# Editing a minibinder against glutamate racemase

The starting design was a 76-residue minibinder that lay against an alphaproteobacterial glutamate racemase through one strand and two helices.

Target: MASAPIILVFDSGLGGLTVFREIAKARPDARYVYVADDAYFPYGSHSEAKLVGRVCALLGELIATHRPDLVVLACNTASTLVLPTLRSRFSVPFVGTVPAIKPACAHSQSKRVTVLGTHATVSREYTRALIREFANESEVVLVGSAHLAQFAEAELHGMPVADDLIAQEIAPCFIEDGARRTDTVVLACTHYPLLLQRLEGLARWPVNFIDPAAAIARRVIDLTGAPTGGEAPIPARAVFTSARRPSERLAAALARFGIGA

Starting design: MADDRIVIRFKPGDPVFSDDYLASLSDEELELYLREFKRFKATLKSIGFDPQDDIIVKFDEFLRRFKAEIERRRRQ

In silico complex, binder last:
Amino acid sequence: MASAPIILVFDSGLGGLTVFREIAKARPDARYVYVADDAYFPYGSHSEAKLVGRVCALLGELIATHRPDLVVLACNTASTLVLPTLRSRFSVPFVGTVPAIKPACAHSQSKRVTVLGTHATVSREYTRALIREFANESEVVLVGSAHLAQFAEAELHGMPVADDLIAQEIAPCFIEDGARRTDTVVLACTHYPLLLQRLEGLARWPVNFIDPAAAIARRVIDLTGAPTGGEAPIPARAVFTSARRPSERLAAALARFGIGA
Amino acid sequence: MADDRIVIRFKPGDPVFSDDYLASLSDEELELYLREFKRFKATLKSIGFDPQDDIIVKFDEFLRRFKAEIERRRRQ
């Protein structure tokens, strides 16, 4: 694509902001539409059939309206449950995400790696298969949190979460086995980088947190090409499906990501 | 709150999907794996993984092996 693409970033909530931020760094010349399906958040509370039907109908509308050159599914749940159906119904390219287990285990020096995700992600058999096949010599701890994604949402809505609650959620990530300690934590949920500074400060010792957003941004460049030059970006826009207007605090947070109210 | 976390440990030397492991699965577990791996492979292809990527090749191997175990049980 020689001209600046239109990129639609889709998420169930605000976790997609971390993905948007990384893509916008890599393609600052692109036009962006950020979509949060907050009317249906959290996606984990819905049946698979209901979620597939909802997301397909909604994206059909958004594709017709915005005519994107690329759709980014910033949600791990949507990437694994809905994406094959979306590809069968729409010709626009899609980008999604999978847990970065293979590269984490390949790069770990201590060979002690944690995969931190939602209950939905860690319960999938492919997650366990990836660990079994690609951990090599690494010992891997798979940690499913019921709360951490919602804590990230609360923080952006101006409802701060106590350090103790976050520390308790991530405590199982830190395994010490003789002289070896966890040195790598895979963030298998796009919400978790919203809390990255808190996670770093509350970690029992320094670890490499692997943010899924960087890999997604690289894939976007693979599909759309490098930036073509220094045109000023058109302001990114946000669409919230709940019809609620963002609170003053959320609007300020969106502005910090470069998204106009 | 501590009680609703999922924590599973995988150690070096734990069984990889060996034929003995596949044979030990219930029919329900085998069907679950098959369904999950088909969906995950379709997801990988949909987001642009190359058919030659190690992940795609490995999940093709999984699908072949799980199908073979289902066929073995049917012949019994």

The binder's strand, I6 to F10, paired backbone to backbone with target residues V140 to G144. Its second helix ran past target Y126, P84 and V98, and its third met target L130, E133 and F134. All structures and binding outcomes here were computed predictions, not measurements.

## K58->N

Binder K58, in the third helix, touched target F134 and formed a salt bridge with E133. The asparagine mutant was predicted to bind worse and could not be placed reliably. A shorter, neutral side chain presumably gave up the charge pair.

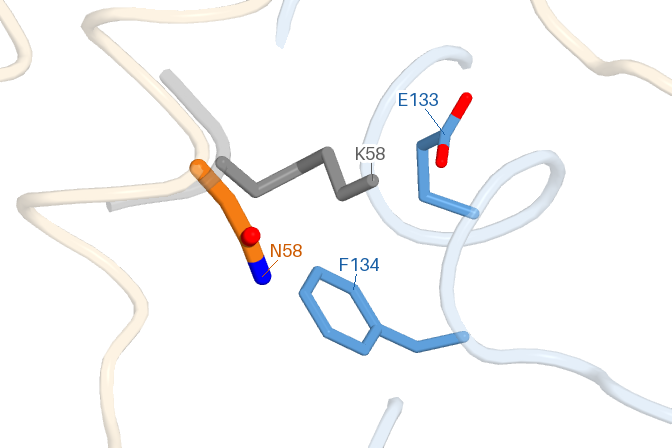
K58->N overlaid on the earlier pose, with the old side chain gray, the new one orange, and target E133 and F134 blue. The close-ups each come from a single predicted structure, whose polar contacts are dashed; only those that persist from model to model count as bonds in the text.

## I47->N

In the second helix, I47 rested against target G96 and V98. Asparagine was predicted to be advantageous and was carried forward. It kept both contacts and added a hydrogen bond to the G96 backbone, suggesting that this target loop offered a polar partner that isoleucine could not use.

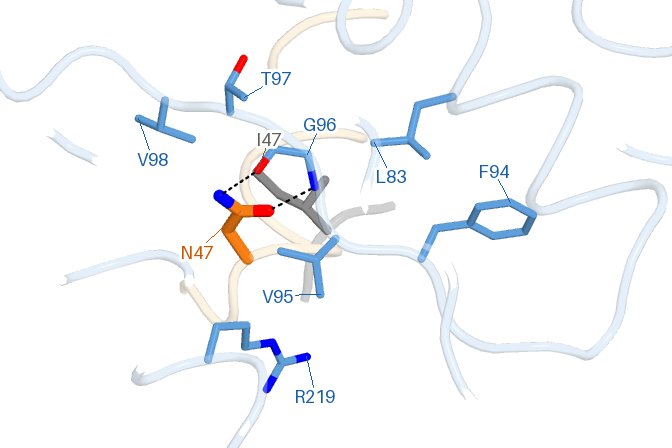
I47->N beside target G96 and V98.

## E36->S + R39->Q

On the same helix, E36 formed a salt bridge with target R124 but lay near the like-charged target E48, which paired with binder R39. Predicted to bind better, this mutant became the best design so far.

S36 hydrogen-bonded to the target Y126 backbone and Q39 to both E48 and R124, although binder Y33 lost its bond to target E125. Neutral polar groups may have suited this patch of mixed charge, but neither edit was tested alone.

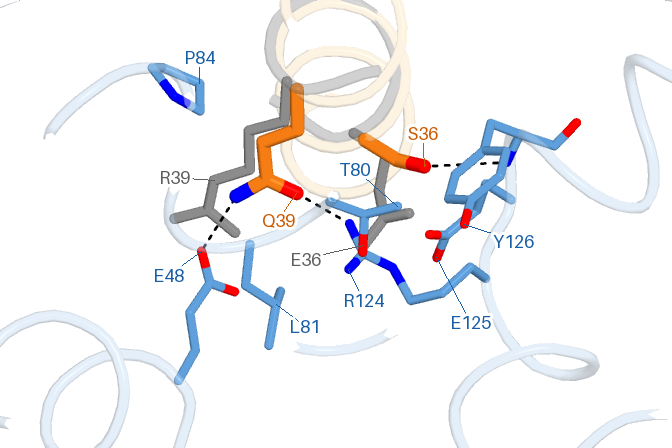
E36->S + R39->Q near target E48, R124 and Y126.

## R5->K + F40->M

R5, just before the strand, hydrogen-bonded to the target Q168 backbone, while F40 in the second helix sat among target V98, P99, Y126 and L130. Together the edits were predicted to be severely damaging. K5 traded its hydrogen bond for a salt bridge with target E169, and M40 retained only Y126. Lost aromatic packing was a plausible cause, though the two effects could not be separated.

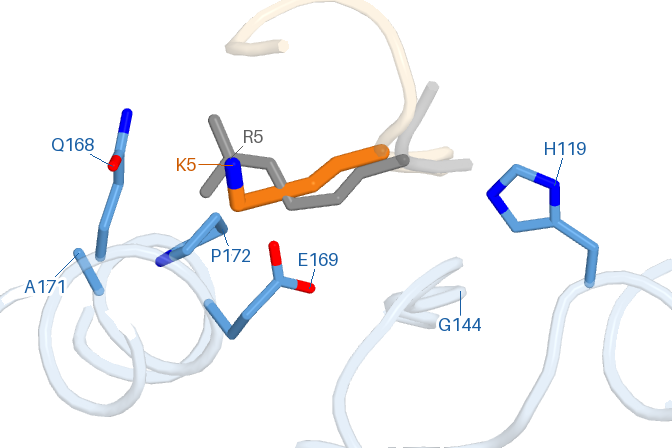
R5->K near target Q168, E169 and P172.

## F62->K

F62, in the third helix, leaned on target A129. With lysine there, the design was predicted to bind far worse, and no dependable pose emerged. A flexible, charged side chain was probably a poor cover for this small nonpolar spot.

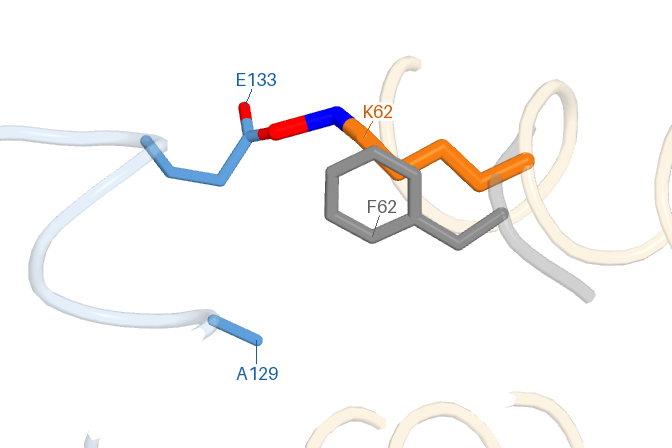
F62->K with target A129 and E133.

## A42->R

A42 faced target P84 from the second helix. Arginine was predicted to be very damaging. It still touched P84, but binder Q39 lost its hydrogen bond to target R124, and binder T43 and F49 lost contact with target G96 and V98. Its bulk may have shifted the helix.

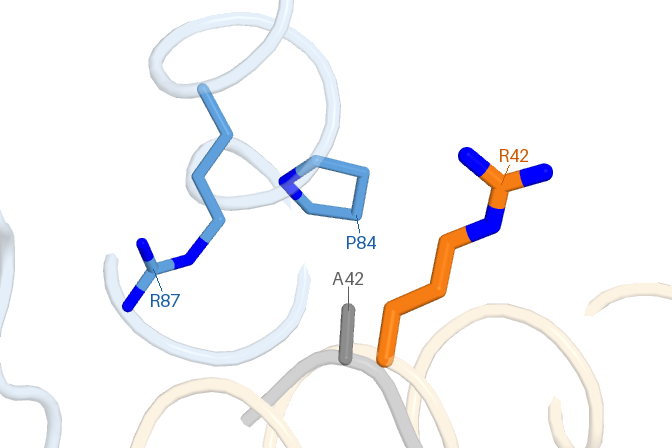
A42->R beside target P84 and R87.

## F10->W

Strand residue F10 nestled among target R128, I131, R132 and L142. The tryptophan mutant was predicted to bind worse. It kept the backbone bond to target V140 and reached A135 but left R128 and L142, so the larger ring apparently fitted less well.

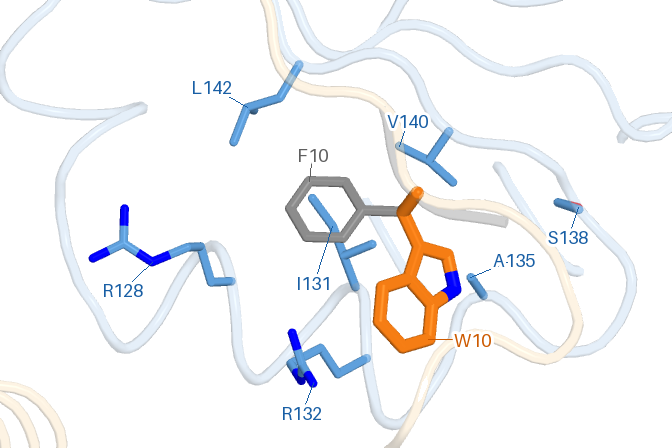
F10->W among target R128, I131, R132, A135 and L142.

## I55->E

From the third helix, I55 contacted target K102, L130 and F134. Predicted binding was far worse with glutamate, and the binder's placement became uncertain. Burying a carboxylate against leucine and phenylalanine likely cost more than the nearby lysine could repay.

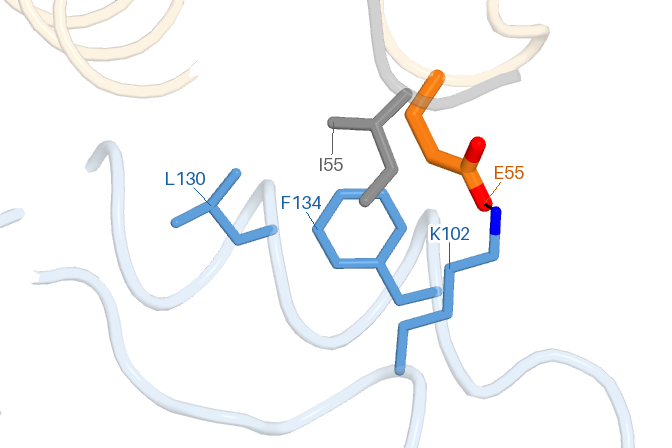
I55->E with target K102, L130 and F134.

## R9->D + N47->F

R9 lay on target V141 in the paired strands, and N47 held the hydrogen bond to target G96. This mutant was predicted to be strongly damaging and gave no trustworthy pose. Aspartate generally suits strands poorly and phenylalanine cannot make that bond, so either edit could have been responsible.

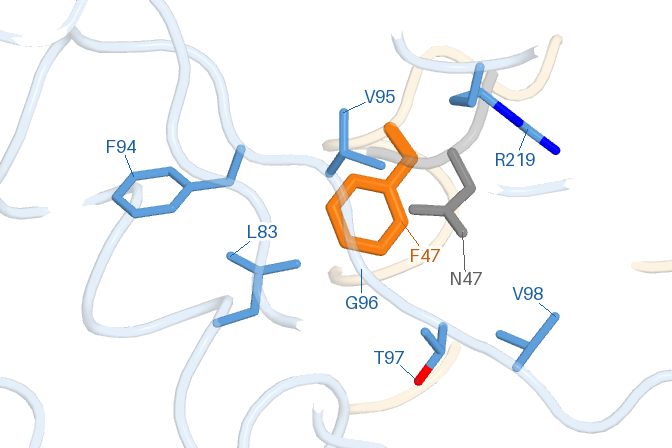
N47->F near target G96 and V98.

## F59->H

F59, in the third helix, pressed against target Y126, A129 and L130. The histidine mutant was predicted to bind much worse. Its contacts could not be assigned with confidence, but a smaller, more polar ring probably matched this hydrophobic surface poorly.

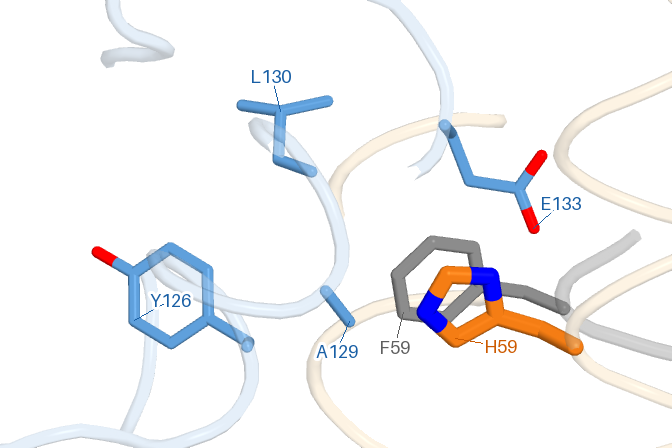
F59->H facing target Y126, A129 and L130.

## F17->Y

In the loop after the strand, F17 touched only target A129. Tyrosine was predicted to be advantageous and joined the best design so far. It kept A129, hydrogen-bonded to target E125 and reached R132. The added hydroxyl seemingly anchored the ring without sacrificing packing.

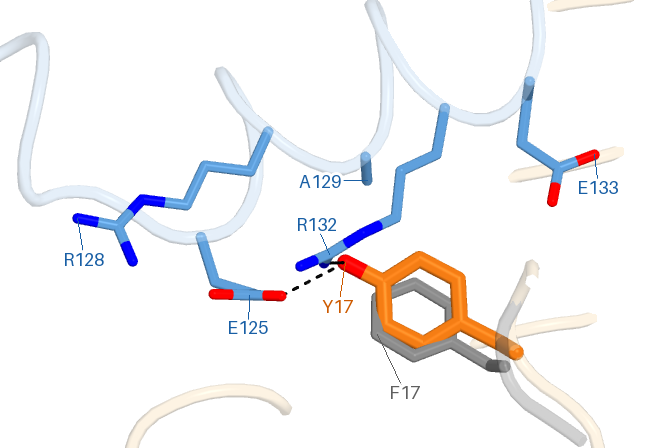
F17->Y beside target E125, A129 and R132.

## R5->A + I6->F

R5 contacted target Q168, E169 and P172, while its strand neighbor I6 rested on target H119 and V122. The pair was predicted to be damaging. A5 only grazed target H119 and G144, and F6 kept its backbone bond to G144 but lost H119. A looser hold at this end of the strand, from either edit, was the likely cost.

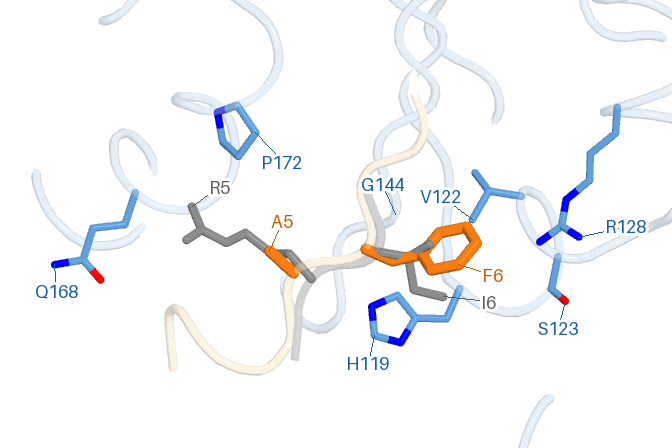
R5->A + I6->F near target H119, V122, G144 and Q168.

## I8->W + A42->E

I8, in mid-strand, met target L142 through packing and a backbone bond, and A42 touched target P84. This mutant was predicted to bind worse. W8 gained target R128, I131 and R132, and E42 formed a salt bridge with target R87, but binder D4 lost its bonds to target H119 and H147. That loss may have outweighed the gains.

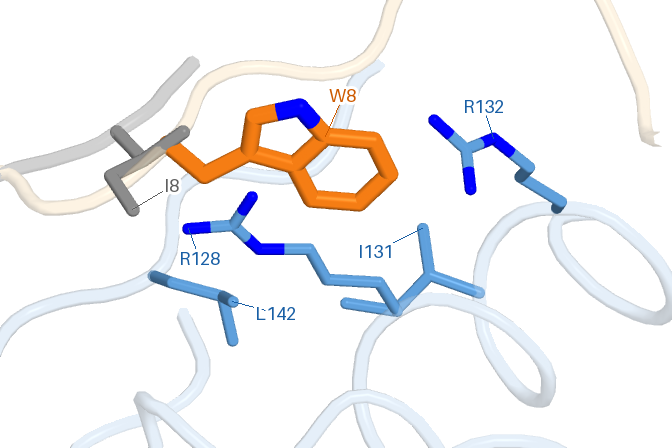
I8->W in the double mutant, with target R128, I131, R132 and L142.

## I8->W

Here I8, against target L142, was changed alone. Tryptophan was again predicted to be damaging. It made the same new contacts, and binder D4 again left target H119 and H147. The bulky ring was therefore enough to do harm, perhaps by displacing the start of the strand.

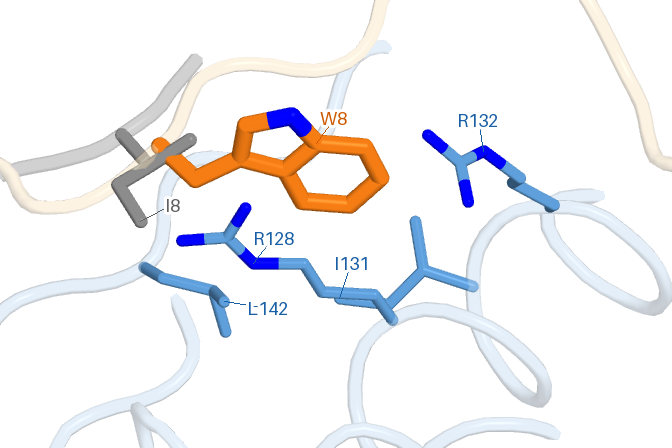
I8->W alone, with target R128, I131, R132 and L142.

## N47->I

This edit restored the original isoleucine where N47 touched target V98 and bonded to G96. The reversion was predicted to bind far worse than the best design so far. Packing on both residues remained, but the hydrogen bond vanished, as did one between binder S46 and target R87. This supported the inference that position 47 benefited from a polar side chain.

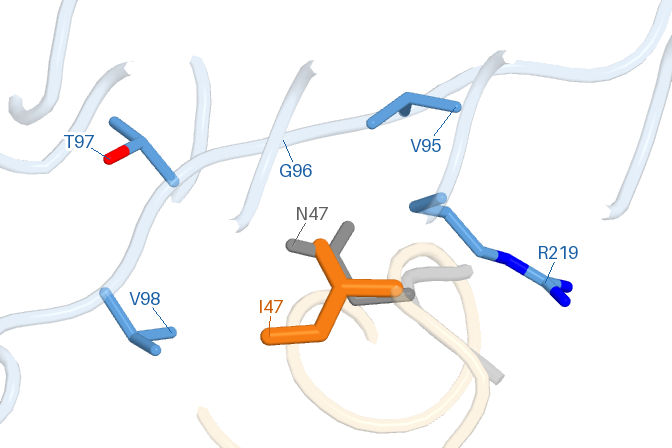
N47->I beside target G96 and V98.

## The final design: F17->Y + E36->S + R39->Q + I47->N

The best design overall carried these four edits. It was predicted to bind far better than the start, with a confidently modelled interface.

Final design: MADDRIVIRFKPGDPVYSDDYLASLSDEELELYLRSFKQFKATLKSNGFDPQDDIIVKFDEFLRRFKAEIERRRRQ

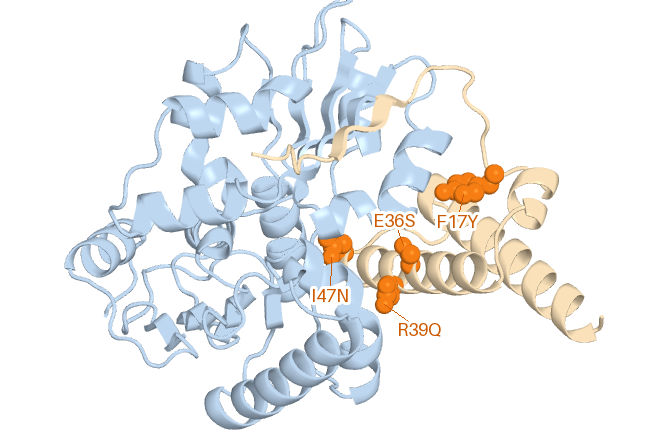
The final complex, with the target pale blue, the binder pale orange and the changed side chains as orange spheres.

## What this target wants from a binder

The predictions favored a strand paired with target V140 to G144, carrying isoleucine at position 8 and phenylalanine at 10. They also favored hydrophobic binder residues I55, F59 and F62 against the target helix spanning Y126 to F134, with binder K58 pairing with target E133. Binder R5, I6 and F40 looked worth keeping, though each was changed only alongside another edit.

Around this core, the predicted gains came with neutral hydrogen-bonding side chains: asparagine at 47 for the target G96 backbone, tyrosine at 17 for target E125, and serine at 36 together with glutamine at 39 near target E48 and R124. The predictions argued against charged or polar replacements in the hydrophobic core, tryptophan at 8 or 10, and arginine at 42.